Designing a minibinder against a Burkholderiales RNA 2',3'-cyclic phosphodiesterase

Target, RNA 2',3'-cyclic phosphodiesterase: MDAAPGGAPVRAVGQPDDQQDAAHSQAVTIAGVPSLRLFLALWPDDATRRSLARQQQEWGWPPGAALVPPEKLHVTLHFLGAVPATRLPALRPLLAVAGQSFELGAEGARTKVWPGGIAVLELAAPPALQELHAALATALRNQGFASELRAYRPHVTFARKATGARPPGAVRPFAWRCDGTWALVRSSPREGYQVVAVDALR

Starting binder: NSFSEEEKKKLKELVEEMPSPDDEDDDDEELFKAFMKELKTVSKKMRKAAEALANSFRKSGKSFQEFLNTILRLL

Here is the predicted structure of the unmutated complex.
């Protein structure tokens, strides 16, 4: 069992709309230090990814919905946003963090459209997932990274700009076996999402 | 700063319902806009304070996650 490969780009948190033109023409390279867009995730294997893509296709999507491509479907553990490249070594201690195995599935899951038109499949969080998330939060805080203070809501995002989406009547059964590891995922304008190998943190 | 417990509870509930930051196509400006839209359900005084803080974060380029964390620390 492995952390799922492939990365979803994480646009820098803090790109206001009035800066969209500036963000399009000027990357987030503040103070001359390049930044990497990073998040920690549970990355599905191919069979799980196909199951999630099938779930996604069972929705009635409104015109203009921005569907998440199947290769980018995942569960975020921690969003890091724009991380200066000089801070990458501070992430090395997280490599020692792993949890017990667990399974994610349709039991306790439910579909929602969050404010702002974000269509998701919310998942029940097994105790082992809660423990993994908390251990990572502690490691991040020890290294000076901010983490979300709200209670963790594991979910798969299926679409954005999806106000008015119609979820299916029931969540299709699936089983996603997770071995208690996590992926560090990098977003790059040229290369899309890339799951970062352990050696890349050196 | 001098908000009732009922006002604080309503703002906290709103914060807890906002989207979790995500790695894909998250647009903090759209998240700020969605939050501003939901603020119409809180008192006028609290709305003005929350909007002022939100605008300060937007202008300084701070993330939506940092904004929500800041609200939670103040409550």
């Amino acid at each position: 069992m492995d952390a799922a490969p492939g990365g979803a780009p994480v646009r820098a948190v803090g790109q206001p709309d009035d800066q969209q033109d500036a963000a399009h023409s000027q990357a987030v390279t503040i103070a001359g230090v390049p930044s990497l867009r990073l998040f920690l995730a549970l990355w599905p294997d191919d069979a799980t990814r196909r199951s999630l893509a099938r779930q996604q296709q069972e929705w009635g999507w409104p015109p203009g919905a921005a569907l998440v491509p199947p290769e980018k479907l995942h569960v975020t553990l921690h969003f890091l946003g724009a991380v200066p490249a000089t801070r990458l070594p501070a992430l090395r201690p997280l490599l020692a963090v792993a949890g017990q195995s667990f399974e994610l599935g349709a039991e306790g899951a439910r579909t929602k459209v969050w404010p702002g038109g974000i269509a998701v499949l919310e998942l029940a969080a097994p105790p082992a997932l809660q423990e993994l998330h908390a251990a990572l939060a502690t490691a991040l805080r020890n290294q000076g990274f901010a983490s979300e203070l709200r209670a963790y809501r594991p979910h798969v995002t299926f679409a954005r700009k999806a106000t008015g989406a119609r979820p299916p009547g029931a969540v299709r059964p699936f089983a996603w076996r997770c071995d208690g590891t996590w992926a560090l995922v990098r977003s790059s304008p040229r290369e899309g999402y890339q799951v970062v190998a352990v050696d890349a943190l050196r | 700063n001098s908000f009732s417990e009922e006002e604080k509870k309503k703002l906290k509930e709103l914060v807890e319902e906002m989207p979790s930051p995500d790695d894909e196509d998250d647009d903090d400006e759209e998240l700020f806009k969605a939050f501003m839209k939901e603020l119409k359900t809180v008192s006028k005084k609290m709305r003005k304070a929350a909007e002022a803080l939100a605008n300060s974060f937007r202008k300084s380029g701070k993330s939506f996650q940092e904004f929500l964390n800041t609200i939670l620390r103040l409550l």

All structures and effects described here came from comparing computer predictions, and none was measured.

1. Under E17→L and E30→K, predicted binding to the target was preserved. In binder helix 1, position 17 only grazed target P115 and R153 with either side chain, and position 30 in helix 2 had no stable partner with either charge. The starting design remained the running best.

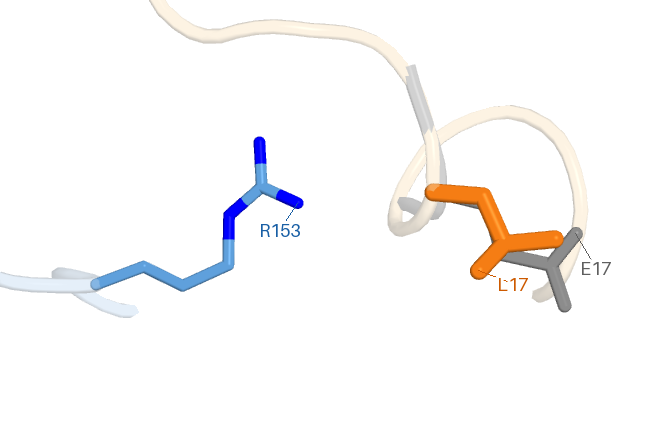
E17→L beside target R153, with the old side chain gray, the new one orange and the target blue. Only one of the repeated predictions is pictured each time, with dashes for its possible hydrogen bonds; the text goes by what most predictions agree on, which may be fewer bonds.

2. The P19→L, L68→D variant was set against the running best, and its predicted binding was far inferior. Binder loop residue P19 had rested against target W114, P115 and I118, with a backbone hydrogen bond to R150, which the binder's L68 in helix 4 skimmed. The variant could not be placed reliably. Losing proline's rigidity or putting a charge at a hydrophobic helix position could each be responsible.

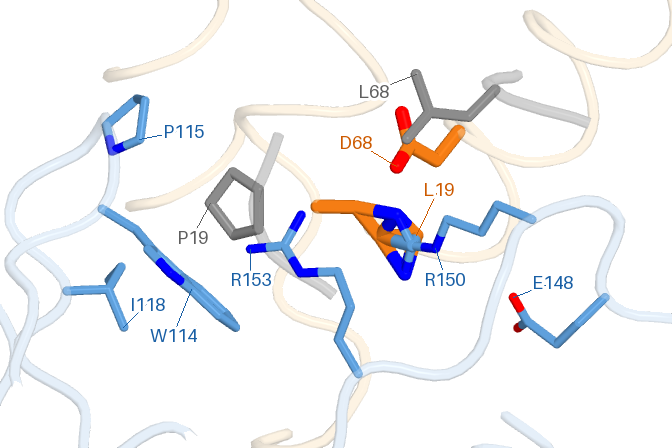
P19→L and L68→D with target W114, P115, I118 and R150.

3. With D23→Y and S63→A, binding was expected to stay level with the running best, so neither was kept. Loop residue D23 had touched target F39. With the binder repositioned, tyrosine met target F79 and made a backbone hydrogen bond to Y193, perhaps an even trade. Binder position 63, in another loop, formed no lasting contact.

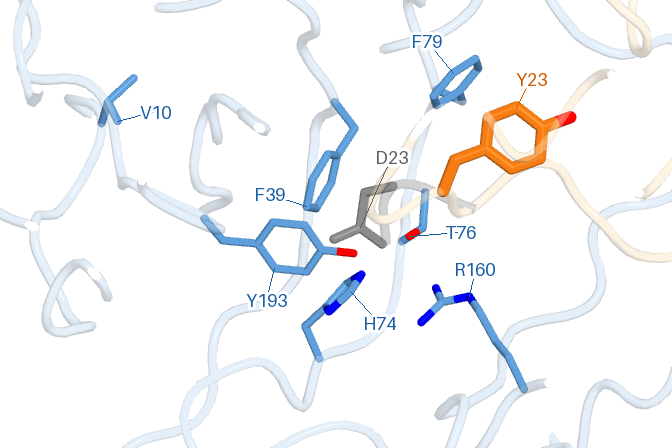
D23→Y among target F39, F79 and Y193.

4. Relative to the running best, P19→Y and P21→V greatly weakened the predicted association. These loop prolines had supplied contacts with target W114, P115 and I118 at position 19, and F79 at position 21. Without them, no dependable binding arrangement emerged. Proline restricts the backbone, so one or both may have held the loop in shape.

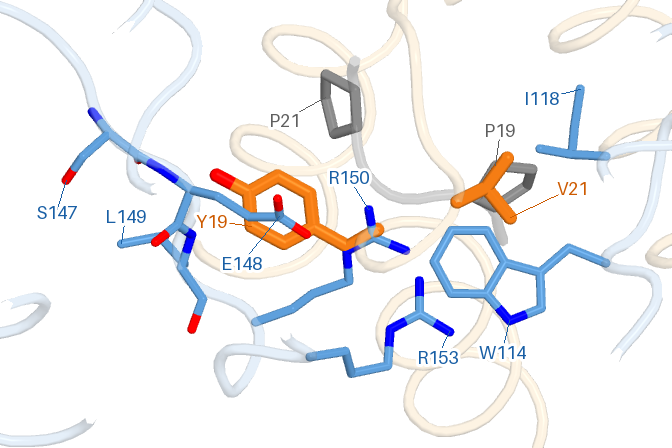
P19→Y and P21→V, overlaid on the earlier design's pose, near target W114, I118 and R150.

5. Modelled binding under K33→H and F64→R was impaired. Neither position, in helices 2 and 4, engaged the target before or after. Yet the binder moved, and its M18, D22 and D23 lost contacts with target P115, T157 and F39, respectively. The effect was presumably indirect, possibly through altered packing within the binder.

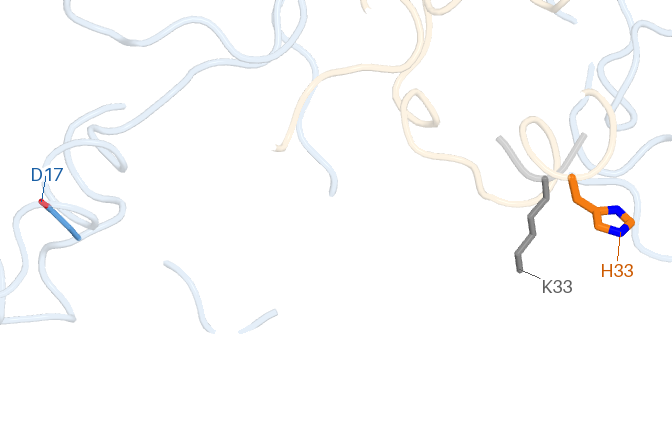
K33→H with target D17.

6. The K33→L, R58→F variant was indistinguishable from the running best in predicted binding and was set aside. These positions in helices 2 and 3 lay outside the interface, and making them hydrophobic brought them no target partner.

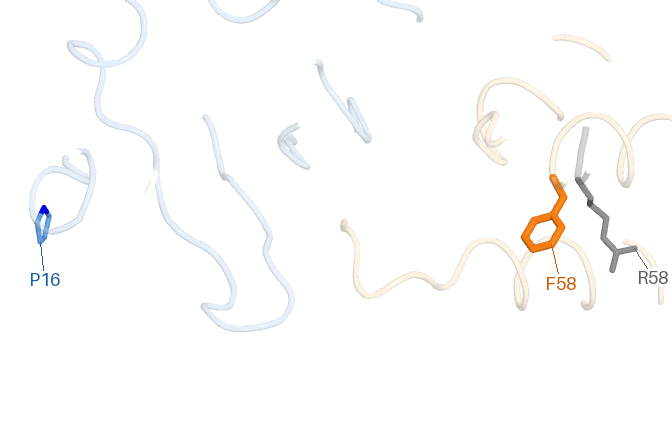
R58→F with target P16.

7. Once D25→L and D26→E were introduced, binding was expected to increase, and this variant became the running best. In the binder loop, position 25 left target R160 for I118, a nonpolar partner suited to leucine. The longer E26 formed a salt bridge with target R160, while binder D22 lost its own. The binder also resettled, bringing its P21 against target E148 and its E24 against T157. Either mutation could have supplied the gain.

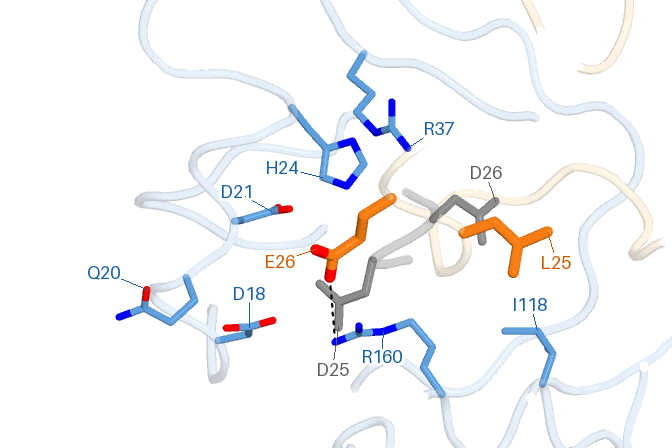
D25→L and D26→E with target R37, I118 and R160.

8. Relative to the new running best, P19→V and E26→L sharply weakened the computed association. Valine still touched target W114 and I118 but lost P115 and the backbone hydrogen bond to R150. Leucine gave up the salt bridge to target R160, and binder S20 let go of target W114 and R153. Each replacement of P19 had now fared badly, which suggested a need for proline, although none was tested alone.

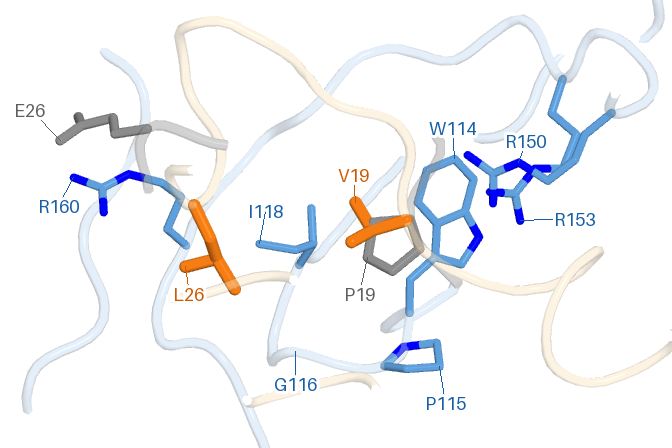
P19→V and E26→L with target W114, P115, R150 and R160.

9. Predicted binding under E16→S and E38→D was preserved, leaving the running best unchanged. Position 16 in helix 1 hydrogen-bonded to target R153 through the backbone, which probably explains why serine served equally well. In helix 2, the shorter D38 hardly reached target P115, but binder A34 gained that contact.

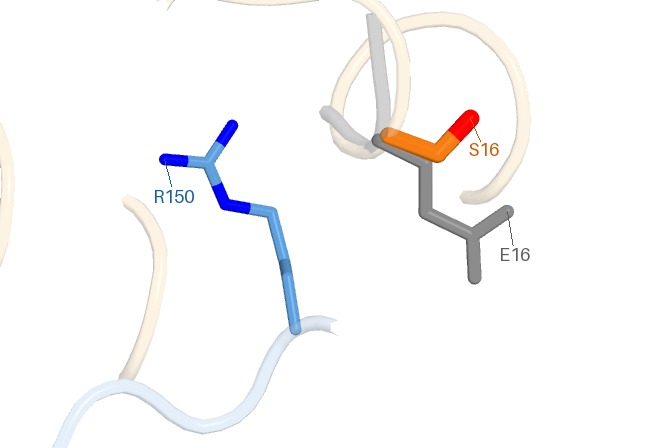
E16→S beside target R150.

10. Set against the running best, the E16→D, A34→T variant was indistinguishable in modelled binding and was not adopted. Aspartate also kept the backbone bond to target R153. Threonine in helix 2 sat against target P115 and G116, which alanine had only brushed, with no evident benefit.

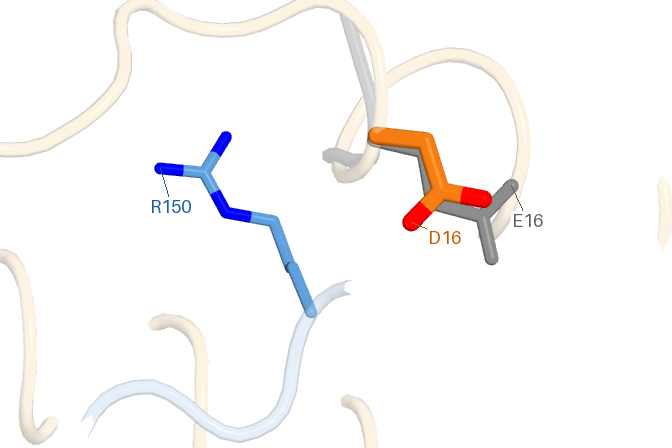
E16→D beside target R150.

11. With E24→Q and N69→Q, binding was expected to increase, and both were carried into the running best. Loop residue Q24 kept glutamate's contacts with target V68, T157 and Y193 without the charge, though it lost a backbone bond to R160. In helix 4, the longer Q69 still held target L149 and exchanged a hydrogen bond to the S147 backbone for one to E148. Binder Q65 also gained a hydrogen bond to target R150. The two mutations' contributions could not be separated.

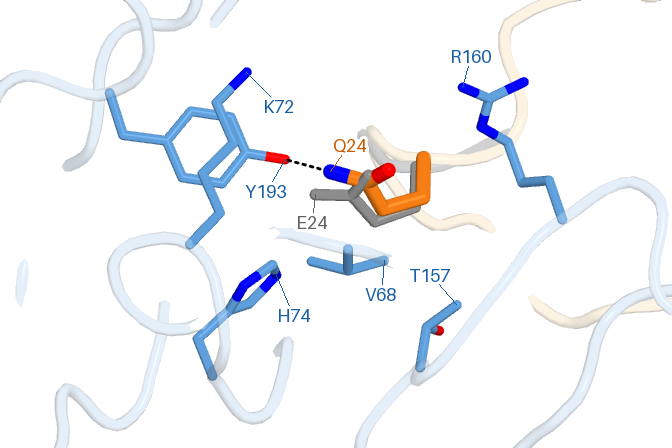
E24→Q among target V68, T157, R160 and Y193.

12. Compared with that running best, S20→L and K62→F weakened the predicted association. The small loop serine had touched target W114 and hydrogen-bonded to R153. Leucine instead lay against target E148, R150, Y152 and R153, while binder D22 switched a hydrogen bond from target H155 to T76. Loop position 62 stayed out of contact. Broader packing apparently did not make up for the original polar bonds.

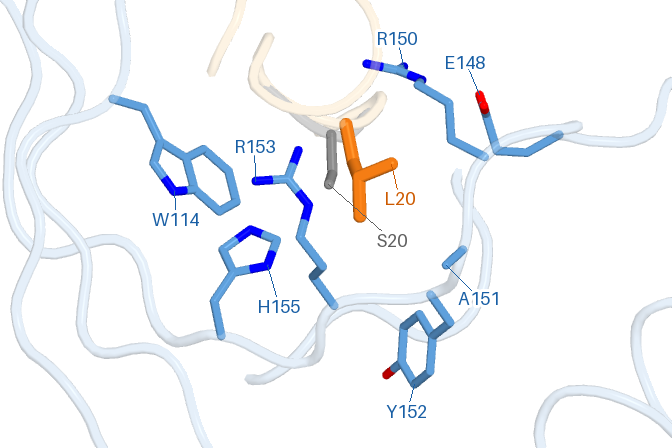
S20→L among target W114, E148, Y152 and R153.

13. Under D23→K and R73→E, predicted binding was severely impaired. In the running best, D23 formed a salt bridge with target R37 and hydrogen bonds with S187 and Y193, while lying against F39 and F79. Lysine sat instead by target I118, H155 and T157, and binder S20 lost its partners. Position 73 in helix 4 remained at the fringe of target L149. Since neutral tyrosine had been tolerated at 23 in the starting design, a positive charge near target R37 was a plausible cause.

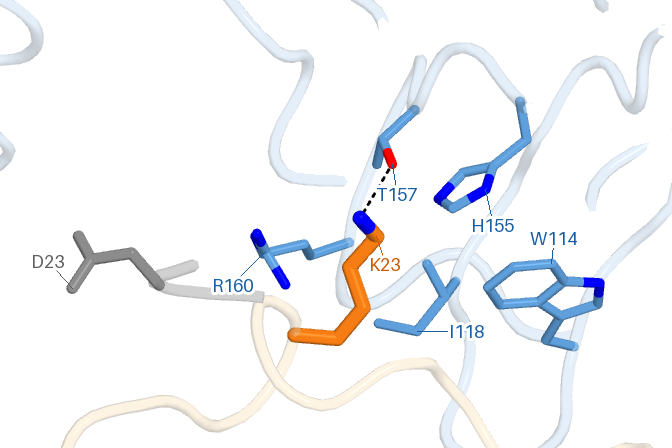
D23→K, with the old binder overlaid on the new pose, near target I118, H155 and T157.

14. The E17→M, E26→R variant matched the running best in computed binding and was not retained. Methionine settled against target P115. Arginine lost the salt bridge to target R160 but still lay alongside it, close to the target's positive R37 and K72. The bridge therefore seemed dispensable, unless methionine offset its loss.

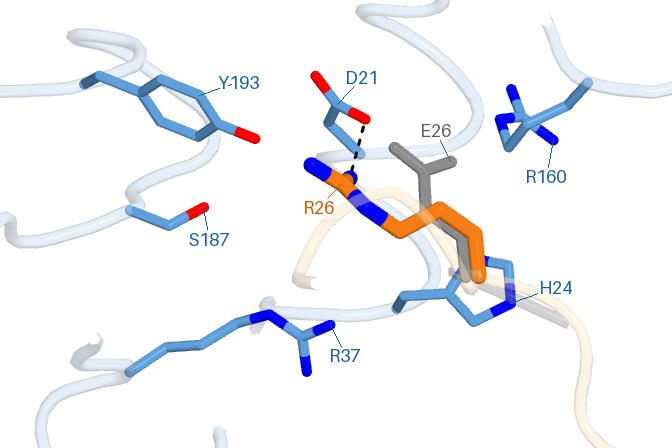
E26→R with target R37, R160 and Y193.

15. Once S20→L and Q65→M were made, binding was expected to decrease relative to the running best. Leucine repeated the rearrangement of step 12, and methionine in helix 4 lost glutamine's hydrogen bond to target R150. Two similar setbacks with different accompanying mutations pointed to S20→L as the likely shared cause.

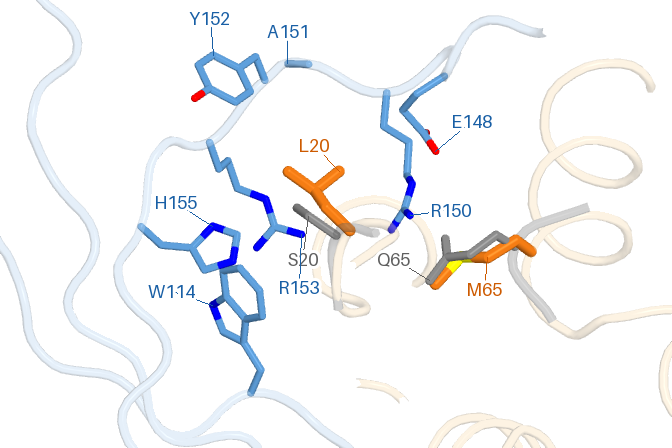
S20→L and Q65→M with target W114, R150 and R153.

16. Relative to the running best, L31→K and A34→M greatly weakened the modelled association. Both helix 2 positions had been near target P115. Lysine lost leucine's faint contact, while methionine kept alanine's. Farther away, binder P21, D22 and Q24 lost contacts with target E148, H155 and T157, respectively. Added bulk or charge on the helix may have unsettled the loop.

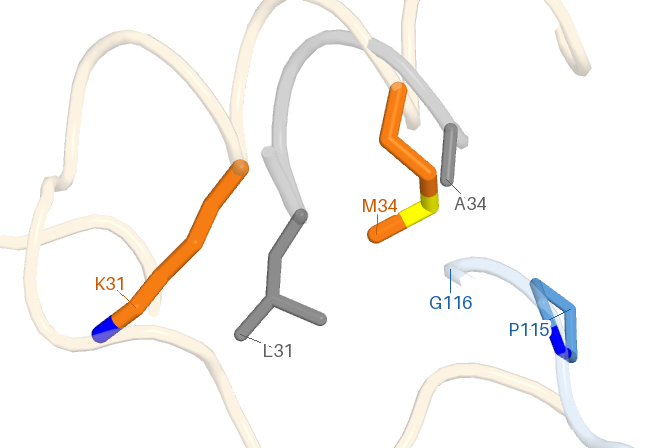
L31→K and A34→M beside target P115 and G116.

17. Predicted binding under M18→W and L25→F was heavily impaired. Both loop positions kept their target partners: P115, R150 and R153 for tryptophan, and I118 for phenylalanine. Their own contacts thus did not explain the drop. Binder E16, E26 and A34, however, lost interactions with target R150, R160 and P115, respectively, so the larger rings may have displaced other parts of the binder.

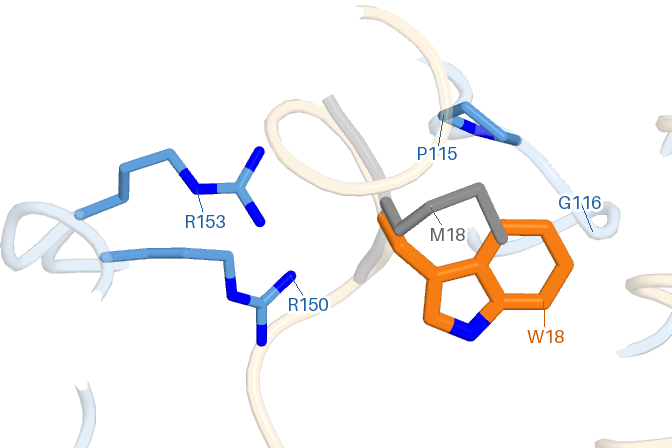
M18→W with target P115, R150 and R153.

The overall best was the design from step 11, carrying E24→Q, D25→L, D26→E and N69→Q. It was predicted to bind far better than the start, with a confidently modelled interface.

Final binder: NSFSEEEKKKLKELVEEMPSPDDQLEDDEELFKAFMKELKTVSKKMRKAAEALANSFRKSGKSFQEFLQTILRLL

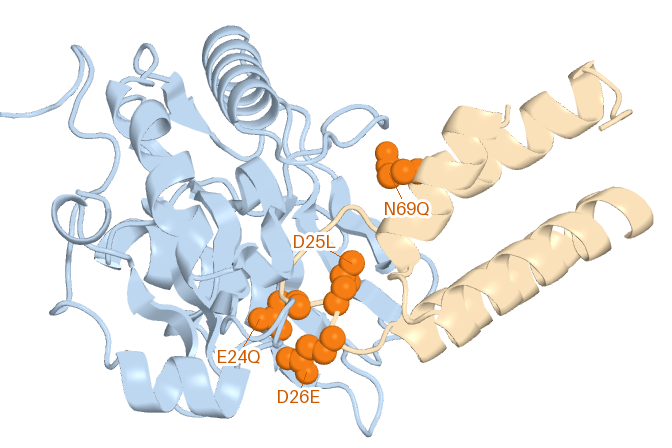
The final complex, with the target pale blue, the binder pale orange and side chains that differ from the start as orange spheres.

For this target, the predictions favored an interface carried by binder loop residues 18 to 26. Because mutations came in pairs, the preferences at single positions are inferences. The loop did best with M18 and a rigid P19 against the target's W114 and P115 patch, and with backbone bonds to target R150 and R153. A small, polar S20 bonded to target R153, P21 met target F79, and D22 bonded to target H155 and T157. An acidic D23 suited target R37, a neutral amide at 24 sufficed for target Y193, and leucine at 25 fitted target I118. Binder E26 paired with target R160, though its charge appeared less essential.

Outside the loop, the predictions favored a small residue at binder position 34 beside target P115. In helix 4, they favored glutamines at 65 and 69 and leucine at 72, facing target E148 to R150. They disfavored variants that replaced P19, put leucine at 20 or lysine at 23, or placed aromatic rings at both 18 and 25. They also argued against L31→K with A34→M, and K33→H with F64→R, both of which disturbed the loop's contacts from a distance.